Minibinder edits against an expansin-like EG45 domain-containing protein

The starting design was a helical minibinder of 63 residues, set against an expansin-like EG45 domain-containing protein from flowering plants (Mesangiospermae).

Target sequence: MYILSSNGYYHFYVLLTIIFYVIELAKSDIGTASRYSPPYSPTTCFGNDPTQFPSSNLFAAAGSGIWDNGASCGRQYLVKCISGSIEEACVPLDGPIQIRIVEFAENIVSEASSPIASIILSNAAFQTIANMSISVINIEFLQ

Starting binder: LPPLTPEQRERVDYLREALRAKGGENLTKRERLVMKYLSPVERAYLEQFMRENGIDVAVLRRQ

Predicted starting complex, target first:
Amino acid sequence: MYILSSNGYYHFYVLLTIIFYVIELAKSDIGTASRYSPPYSPTTCFGNDPTQFPSSNLFAAAGSGIWDNGASCGRQYLVKCISGSIEEACVPLDGPIQIRIVEFAENIVSEASSPIASIILSNAAFQTIANMSISVINIEFLQ
Amino acid sequence: LPPLTPEQRERVDYLREALRAKGGENLTKRERLVMKYLSPVERAYLEQFMRENGIDVAVLRRQ
Repeated sequence: MYILSSNGYYHFYVLLTIIFYVIELAKSDIGTASRYSPPYSPTTCFGNDPTQFPSSNLFAAAGSGIWDNGASCGRQYLVKCISGSIEEACVPLDGPIQIRIVEFAENIVSEASSPIASIILSNAAFQTIANMSISVINIEFLQ
Repeated sequence: LPPLTPEQRERVDYLREALRAKGGENLTKRERLVMKYLSPVERAYLEQFMRENGIDVAVLRRQ
């Protein structure tokens, strides 16, 4: 730390805080997203309480990796589409969307041989970031 | 019966489709959750549908 002069120490400290800030921003996870159709209410998280849906209609079901035994209910995630099965899978967008967890993914998909996505988006949320001609996208997500 | 709101209609139609296909057997967790929270009006519409289609209304009492 004291290899530098006092002015160099200030610049080094500022660089470290910027690096730490960048590291905090890079704590995102990679996963998949799909979509589900209405009815959206009732939910596993909130029963028949419609006030728990964001007015944006940007909400989702948590996959098992996020569900945390229901502790994820009401938590918000930033979600960004990164790729899909077609070149135009992702809608051009200047940043992630913010979604709220209202549901458990296992309660909205049938018991199946198919893998369950990390996050299952409302149709409104999926349509905001992805082409509706496909059903599954690769995402980056951050709490 | 009072008219259903659009949201109530979505739930009733979702369950009608499931019951028509399955007859009340092997309902998914989501289908059972929706049945659990039906309002009296929604339940009445669904019971009418079930009677008209020969589906045992006892399914609703189990939820």

From the binder's first helix, R11 and Y14 rested on P39 in a proline-rich target loop. In its second helix, K29 lay against target N107, L33 against target P42 and T43, and Y37 across target P42, G47 and N48. Binder R30 hydrogen-bonded to the backbone of target S37 and P39, made a backbone-to-backbone bond with target N107, and leaned on target I108. All structures and outcomes here are computed predictions, untested by experiment.

1. E10D, in the first helix, was computed to be favorable and became part of the working design. Glutamate had only grazed target P38 and P39, whereas aspartate settled against both, and binder R11 gained a hydrogen bond to target S41. With the charge unchanged, the shorter side chain probably fitted the proline rings better.

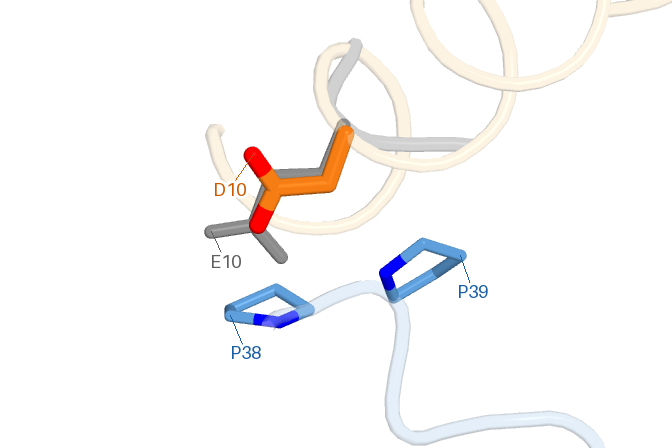
E10D beside target P38 and P39, with the old side chain gray, the new one orange and target residues blue. The close-ups each come from a single predicted structure, whose polar contacts are dashed; a bond that most other predictions lack is treated as absent in the text.

2. L33Q, in the second helix, improved predicted binding and was kept. Glutamine retained leucine's contact with target P42, gave up target T43 and added a hydrogen bond to target N107, while binder R30 lost its packing against target I108. Glutamine may suit this spot because its methylenes can lie on a proline while its amide reaches a polar partner.

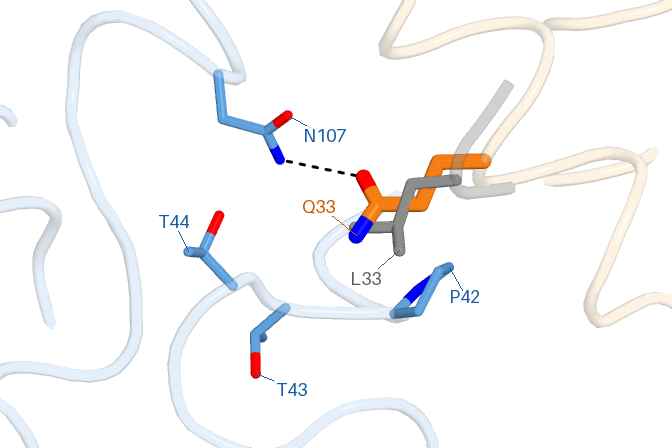
L33Q with target P42, T43, T44 and N107.

3. K36R and L46V together scored above the working design, and both were carried forward. Neither position, in the second and third helices respectively, had a stable contact with the target before or after. The contacts do not explain the gain, and neither edit can be credited alone.

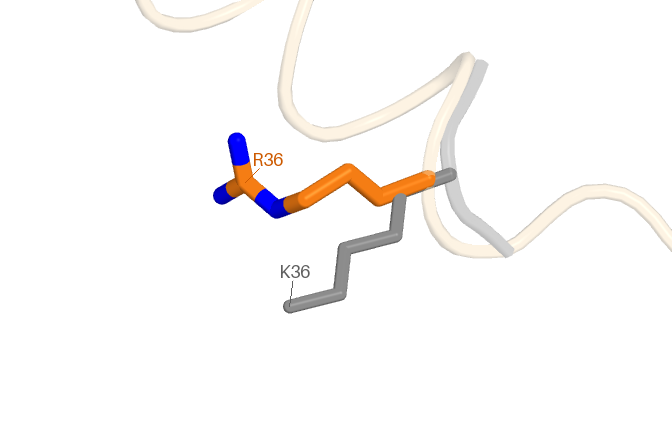
K36R, with no target residue near enough to be drawn.

4. With Q33W, predicted affinity decreased sharply, and the edit was dropped. Tryptophan still lay on target P42 but lost the hydrogen bond to target N107. Binder K29 bonded to that asparagine instead, and binder Y37 came away from target G47. The bulky indole seems a poor substitute for a slender amide here.

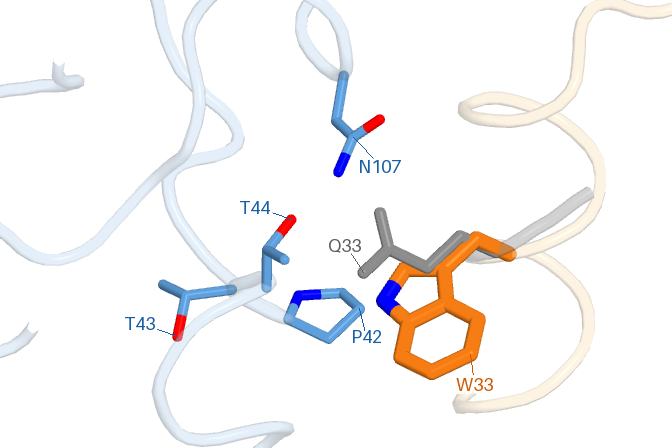
Q33W near target P42, T43, T44 and N107.

5. R30V, in the second helix, had a strongly negative predicted effect and was rejected. In the working design, the arginine hydrogen-bonded to the backbone of target P39 and P42, formed a salt bridge with target E103 and again rested on target I108. The variant could not be placed reliably, plausibly because valine has neither the reach, the charge nor the hydrogen-bond donors of arginine.

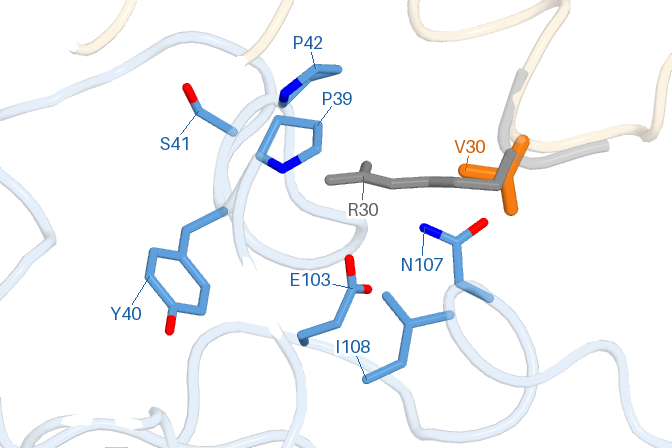
R30V laid onto the earlier design's pose, among target residues including P39, P42, E103 and I108.

6. R11L and Y37D, made together, scored far below the working design and were discarded. Binder R11 had contacted target P39 and bonded to target S41, while binder Y37 had covered target P42, G47 and N48. No dependable bound arrangement emerged. Losing a hydrogen-bond donor or replacing a ring with a charge could each be costly, but this step cannot separate the two.

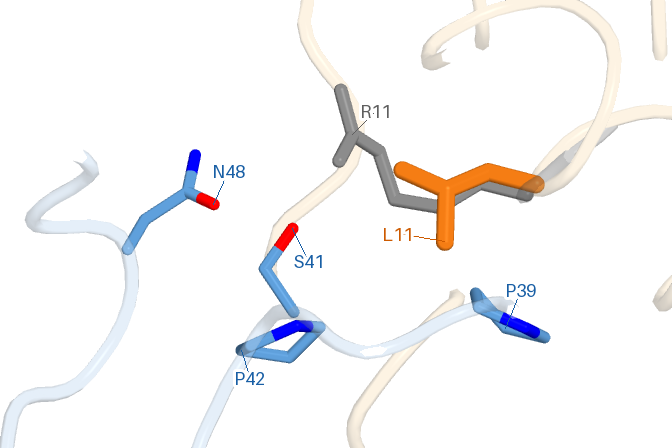
R11L overlaid on the earlier design's pose, with target P39, S41, P42 and N48.

7. R30T greatly reduced predicted binding, so arginine stayed. The variant's placement on the target was uncertain. Threonine can hydrogen-bond, but it is neutral and probably too short to link the target's loop backbone with E103 as arginine did.

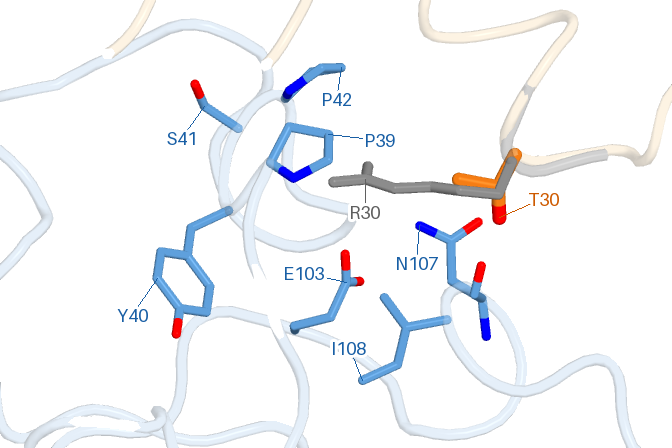
R30T placed on the earlier design's pose, near target residues including P39, P42, E103 and I108.

8. Q33S was computed to be unfavorable and was not kept. Serine only brushed target P42 and did not take over the bond to target N107. Binder K29 gained packing and a hydrogen bond with that asparagine, but the design still fell short. Polarity without glutamine's length appears insufficient.

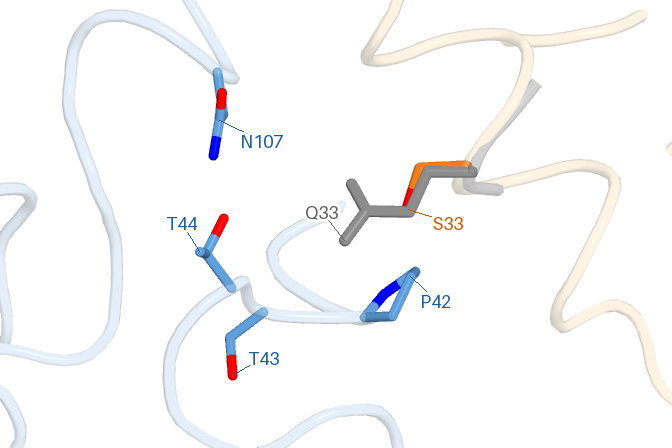
Q33S alongside target P42, T43, T44 and N107.

9. For D10Y with Q33V, the predicted effect was strongly negative, and neither was retained. Tyrosine kept aspartate's contacts with target P38 and P39, while valine scarcely reached target P42 and lacked the bond to target N107. Binder E7 newly contacted target P39 and bonded to the backbone of target Y40 and S41. The earlier results at position 33 make valine a suspect, although tyrosine's share is unknown.

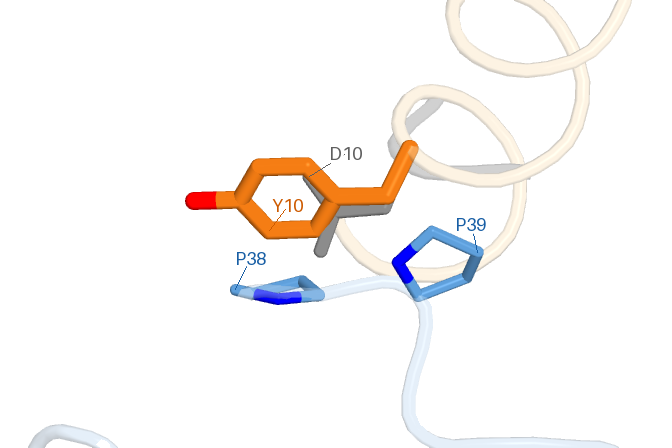
D10Y beside target P38 and P39.

10. Pairing R30V with Y37S decreased predicted affinity steeply, and the pair was set aside. It removed both the arginine that engaged target P39, P42 and E103 and the ring over target P42, G47 and N48, leaving no trustworthy pose. R30V had done this alone, so the step says little about serine.

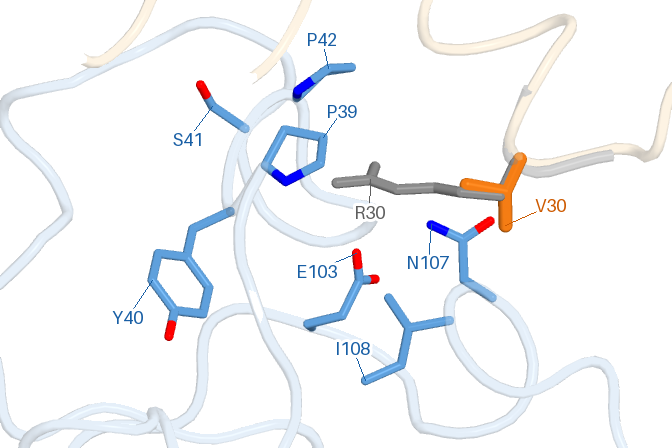
R30V superimposed on the earlier design's pose, with target residues including P39, P42, E103 and I108.

11. Y14I, in the first helix, scored far below the working design and was rejected. Isoleucine still sat on target P39, but binder R30 lost its salt bridge to target E103. Binder E7 picked up target P39 and hydrogen bonds to the backbone of target Y40 and S41. Aromatic rings stack well on proline, so tyrosine may have seated the binder in a way that a branched aliphatic side chain could not.

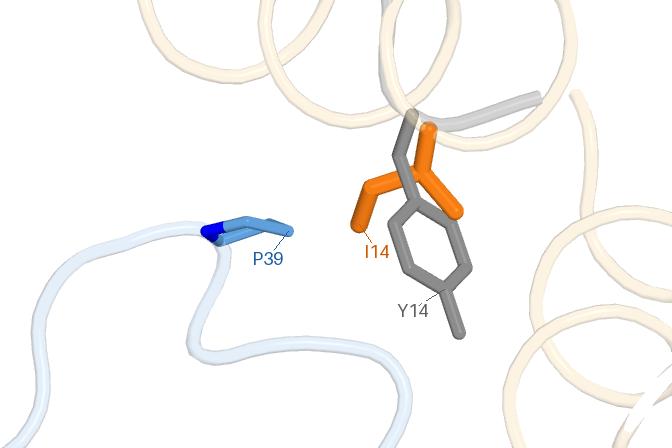
Y14I at target P39, with the old binder laid onto the new pose.

12. After Q33A, predicted binding was reduced, and glutamine remained. Alanine's methyl group made only glancing contact with target P42 and could not hydrogen-bond to target N107. Both losses probably contributed.

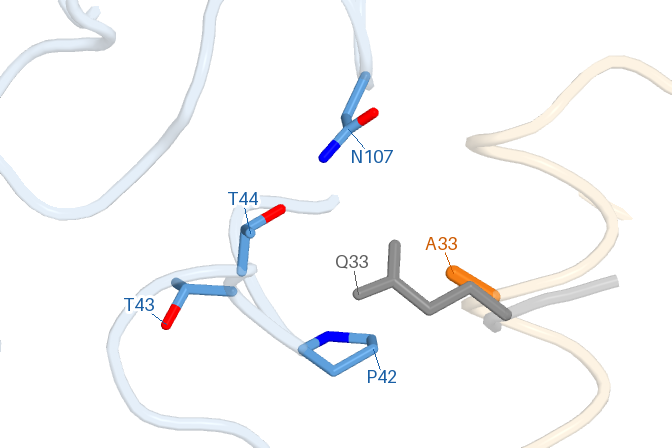
Q33A shown with target P42, T43, T44 and N107.

13. Q33L, a return to the starting residue, was computed to be unfavorable and was dropped. Leucine held on to target P42 and recovered target T43, but gave up the bond to target N107. This mirrored step 2 and suggests that the amide's bond was worth more than the extra nonpolar contact.

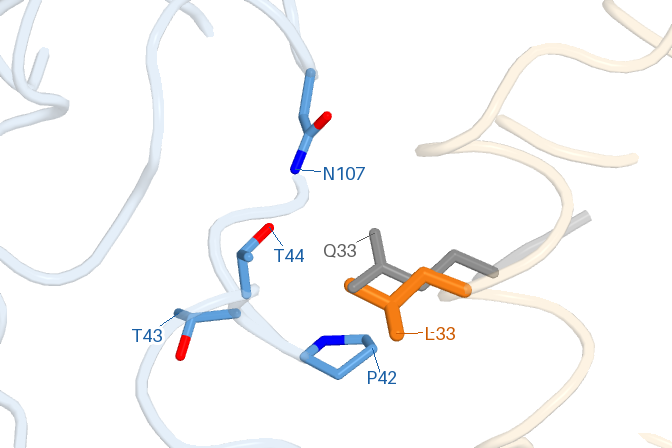
Q33L next to target P42, T43, T44 and N107.

14. K29T, in the second helix, left predicted binding essentially unchanged and was not adopted. In the working design, lysine only skimmed target N107, and threonine did likewise. Neither lysine's length nor its charge seemed to contribute much.

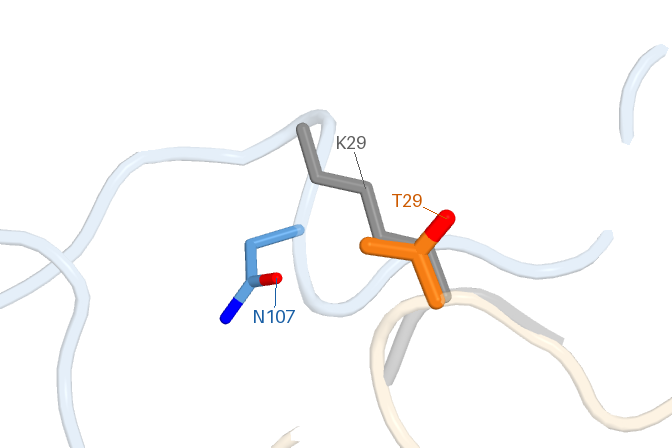
K29T near target N107.

15. Y37V scored about level with the working design, which kept its tyrosine. Valine maintained contact with target P42 and N48 but not G47, and binder R30 gained packing against target P42. A smaller side chain apparently covered enough of this patch.

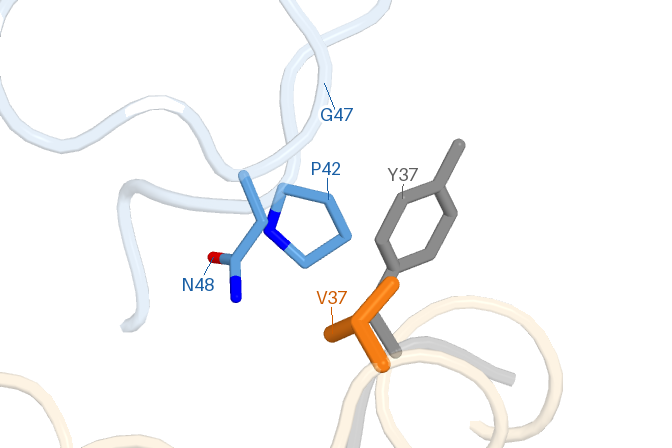
Y37V with target P42, G47 and N48.

16. R30S was computed to be highly unfavorable and was discarded. No reliable complex was predicted. As with threonine, a short hydroxyl-bearing side chain presumably could not replace arginine's bonds to the target backbone, its charge pairing with target E103 or its contact with target I108.

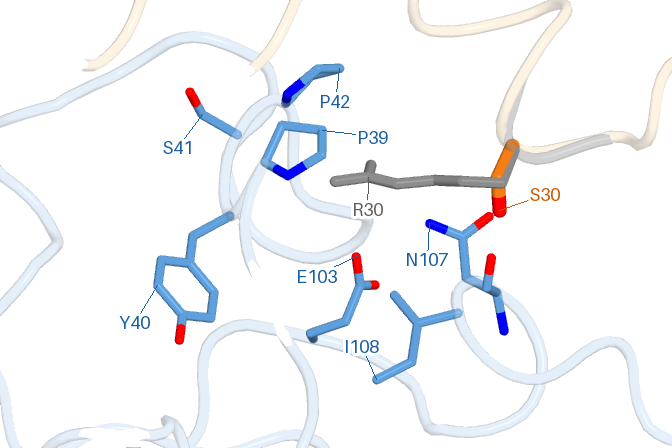
R30S set on the earlier design's pose, amid target residues including P39, P42, E103 and I108.

17. The predicted effect of Y37N was roughly neutral, and it was not carried forward. Asparagine stayed against target P42 and N48 and hydrogen-bonded to the latter, but lost target G47. Binder R30 also lost its salt bridge with target E103. The gains and losses may have offset each other.

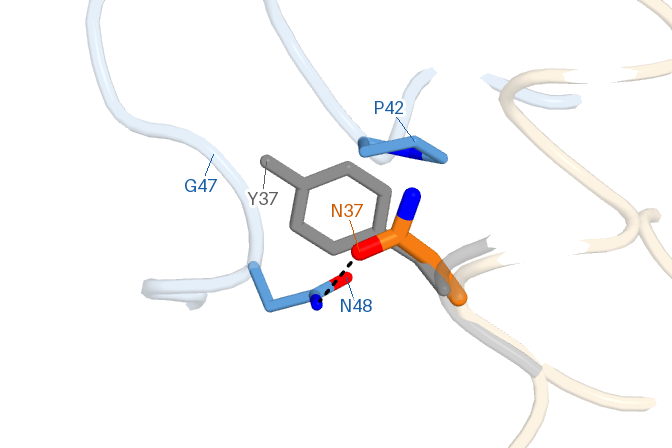
Y37N beside target P42, G47 and N48.

18. Y14E brought a large decrease in predicted affinity, so tyrosine was retained. Its ring had rested on target P39, whereas the glutamate variant could not be positioned with confidence. A flexible, charged side chain is likely a poor partner for that nonpolar proline surface.

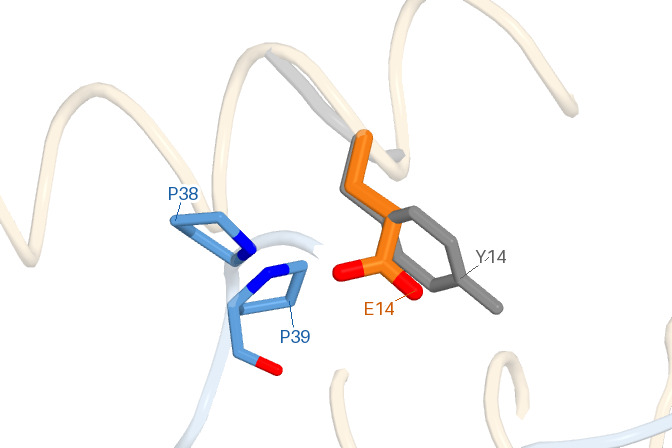
Y14E laid onto the earlier design's pose, with target P38 and P39.

The best design overall was the one reached in step 3, carrying E10D, L33Q, K36R and L46V. It scored far above the start, and its interface was predicted with confidence.

Final binder: LPPLTPEQRDRVDYLREALRAKGGENLTKRERQVMRYLSPVERAYVEQFMRENGIDVAVLRRQ

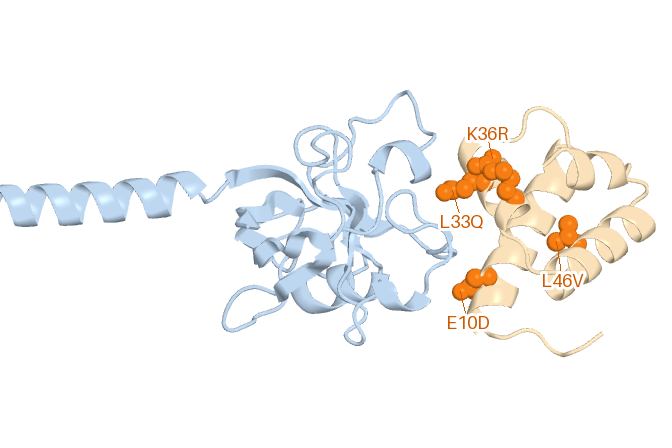
The whole final complex, with the target pale blue, the binder pale orange and side chains that differ from the start as orange spheres.

For this target, the predictions favor a binder that covers the loop prolines and hydrogen-bonds to the polar groups around them, using positions 10, 11, 14, 30, 33 and 37. The clearest preferences are arginine at 30, reaching the target's loop backbone, E103 and I108; tyrosine at 14, lying on target P39; and glutamine at 33, spanning target P42 and N107. Aspartate is preferred to glutamate at 10, against target P38 and P39. Arginine at 11 bonds to target S41 in the model, though it was never changed alone.

Binder position 37 tolerated valine or asparagine, and 29 tolerated threonine, while K36R and L46V are supported only as a pair. The predictions argue against short neutral residues at 30, isoleucine or glutamate at 14, and smaller, purely hydrophobic or much bulkier replacements for glutamine at 33.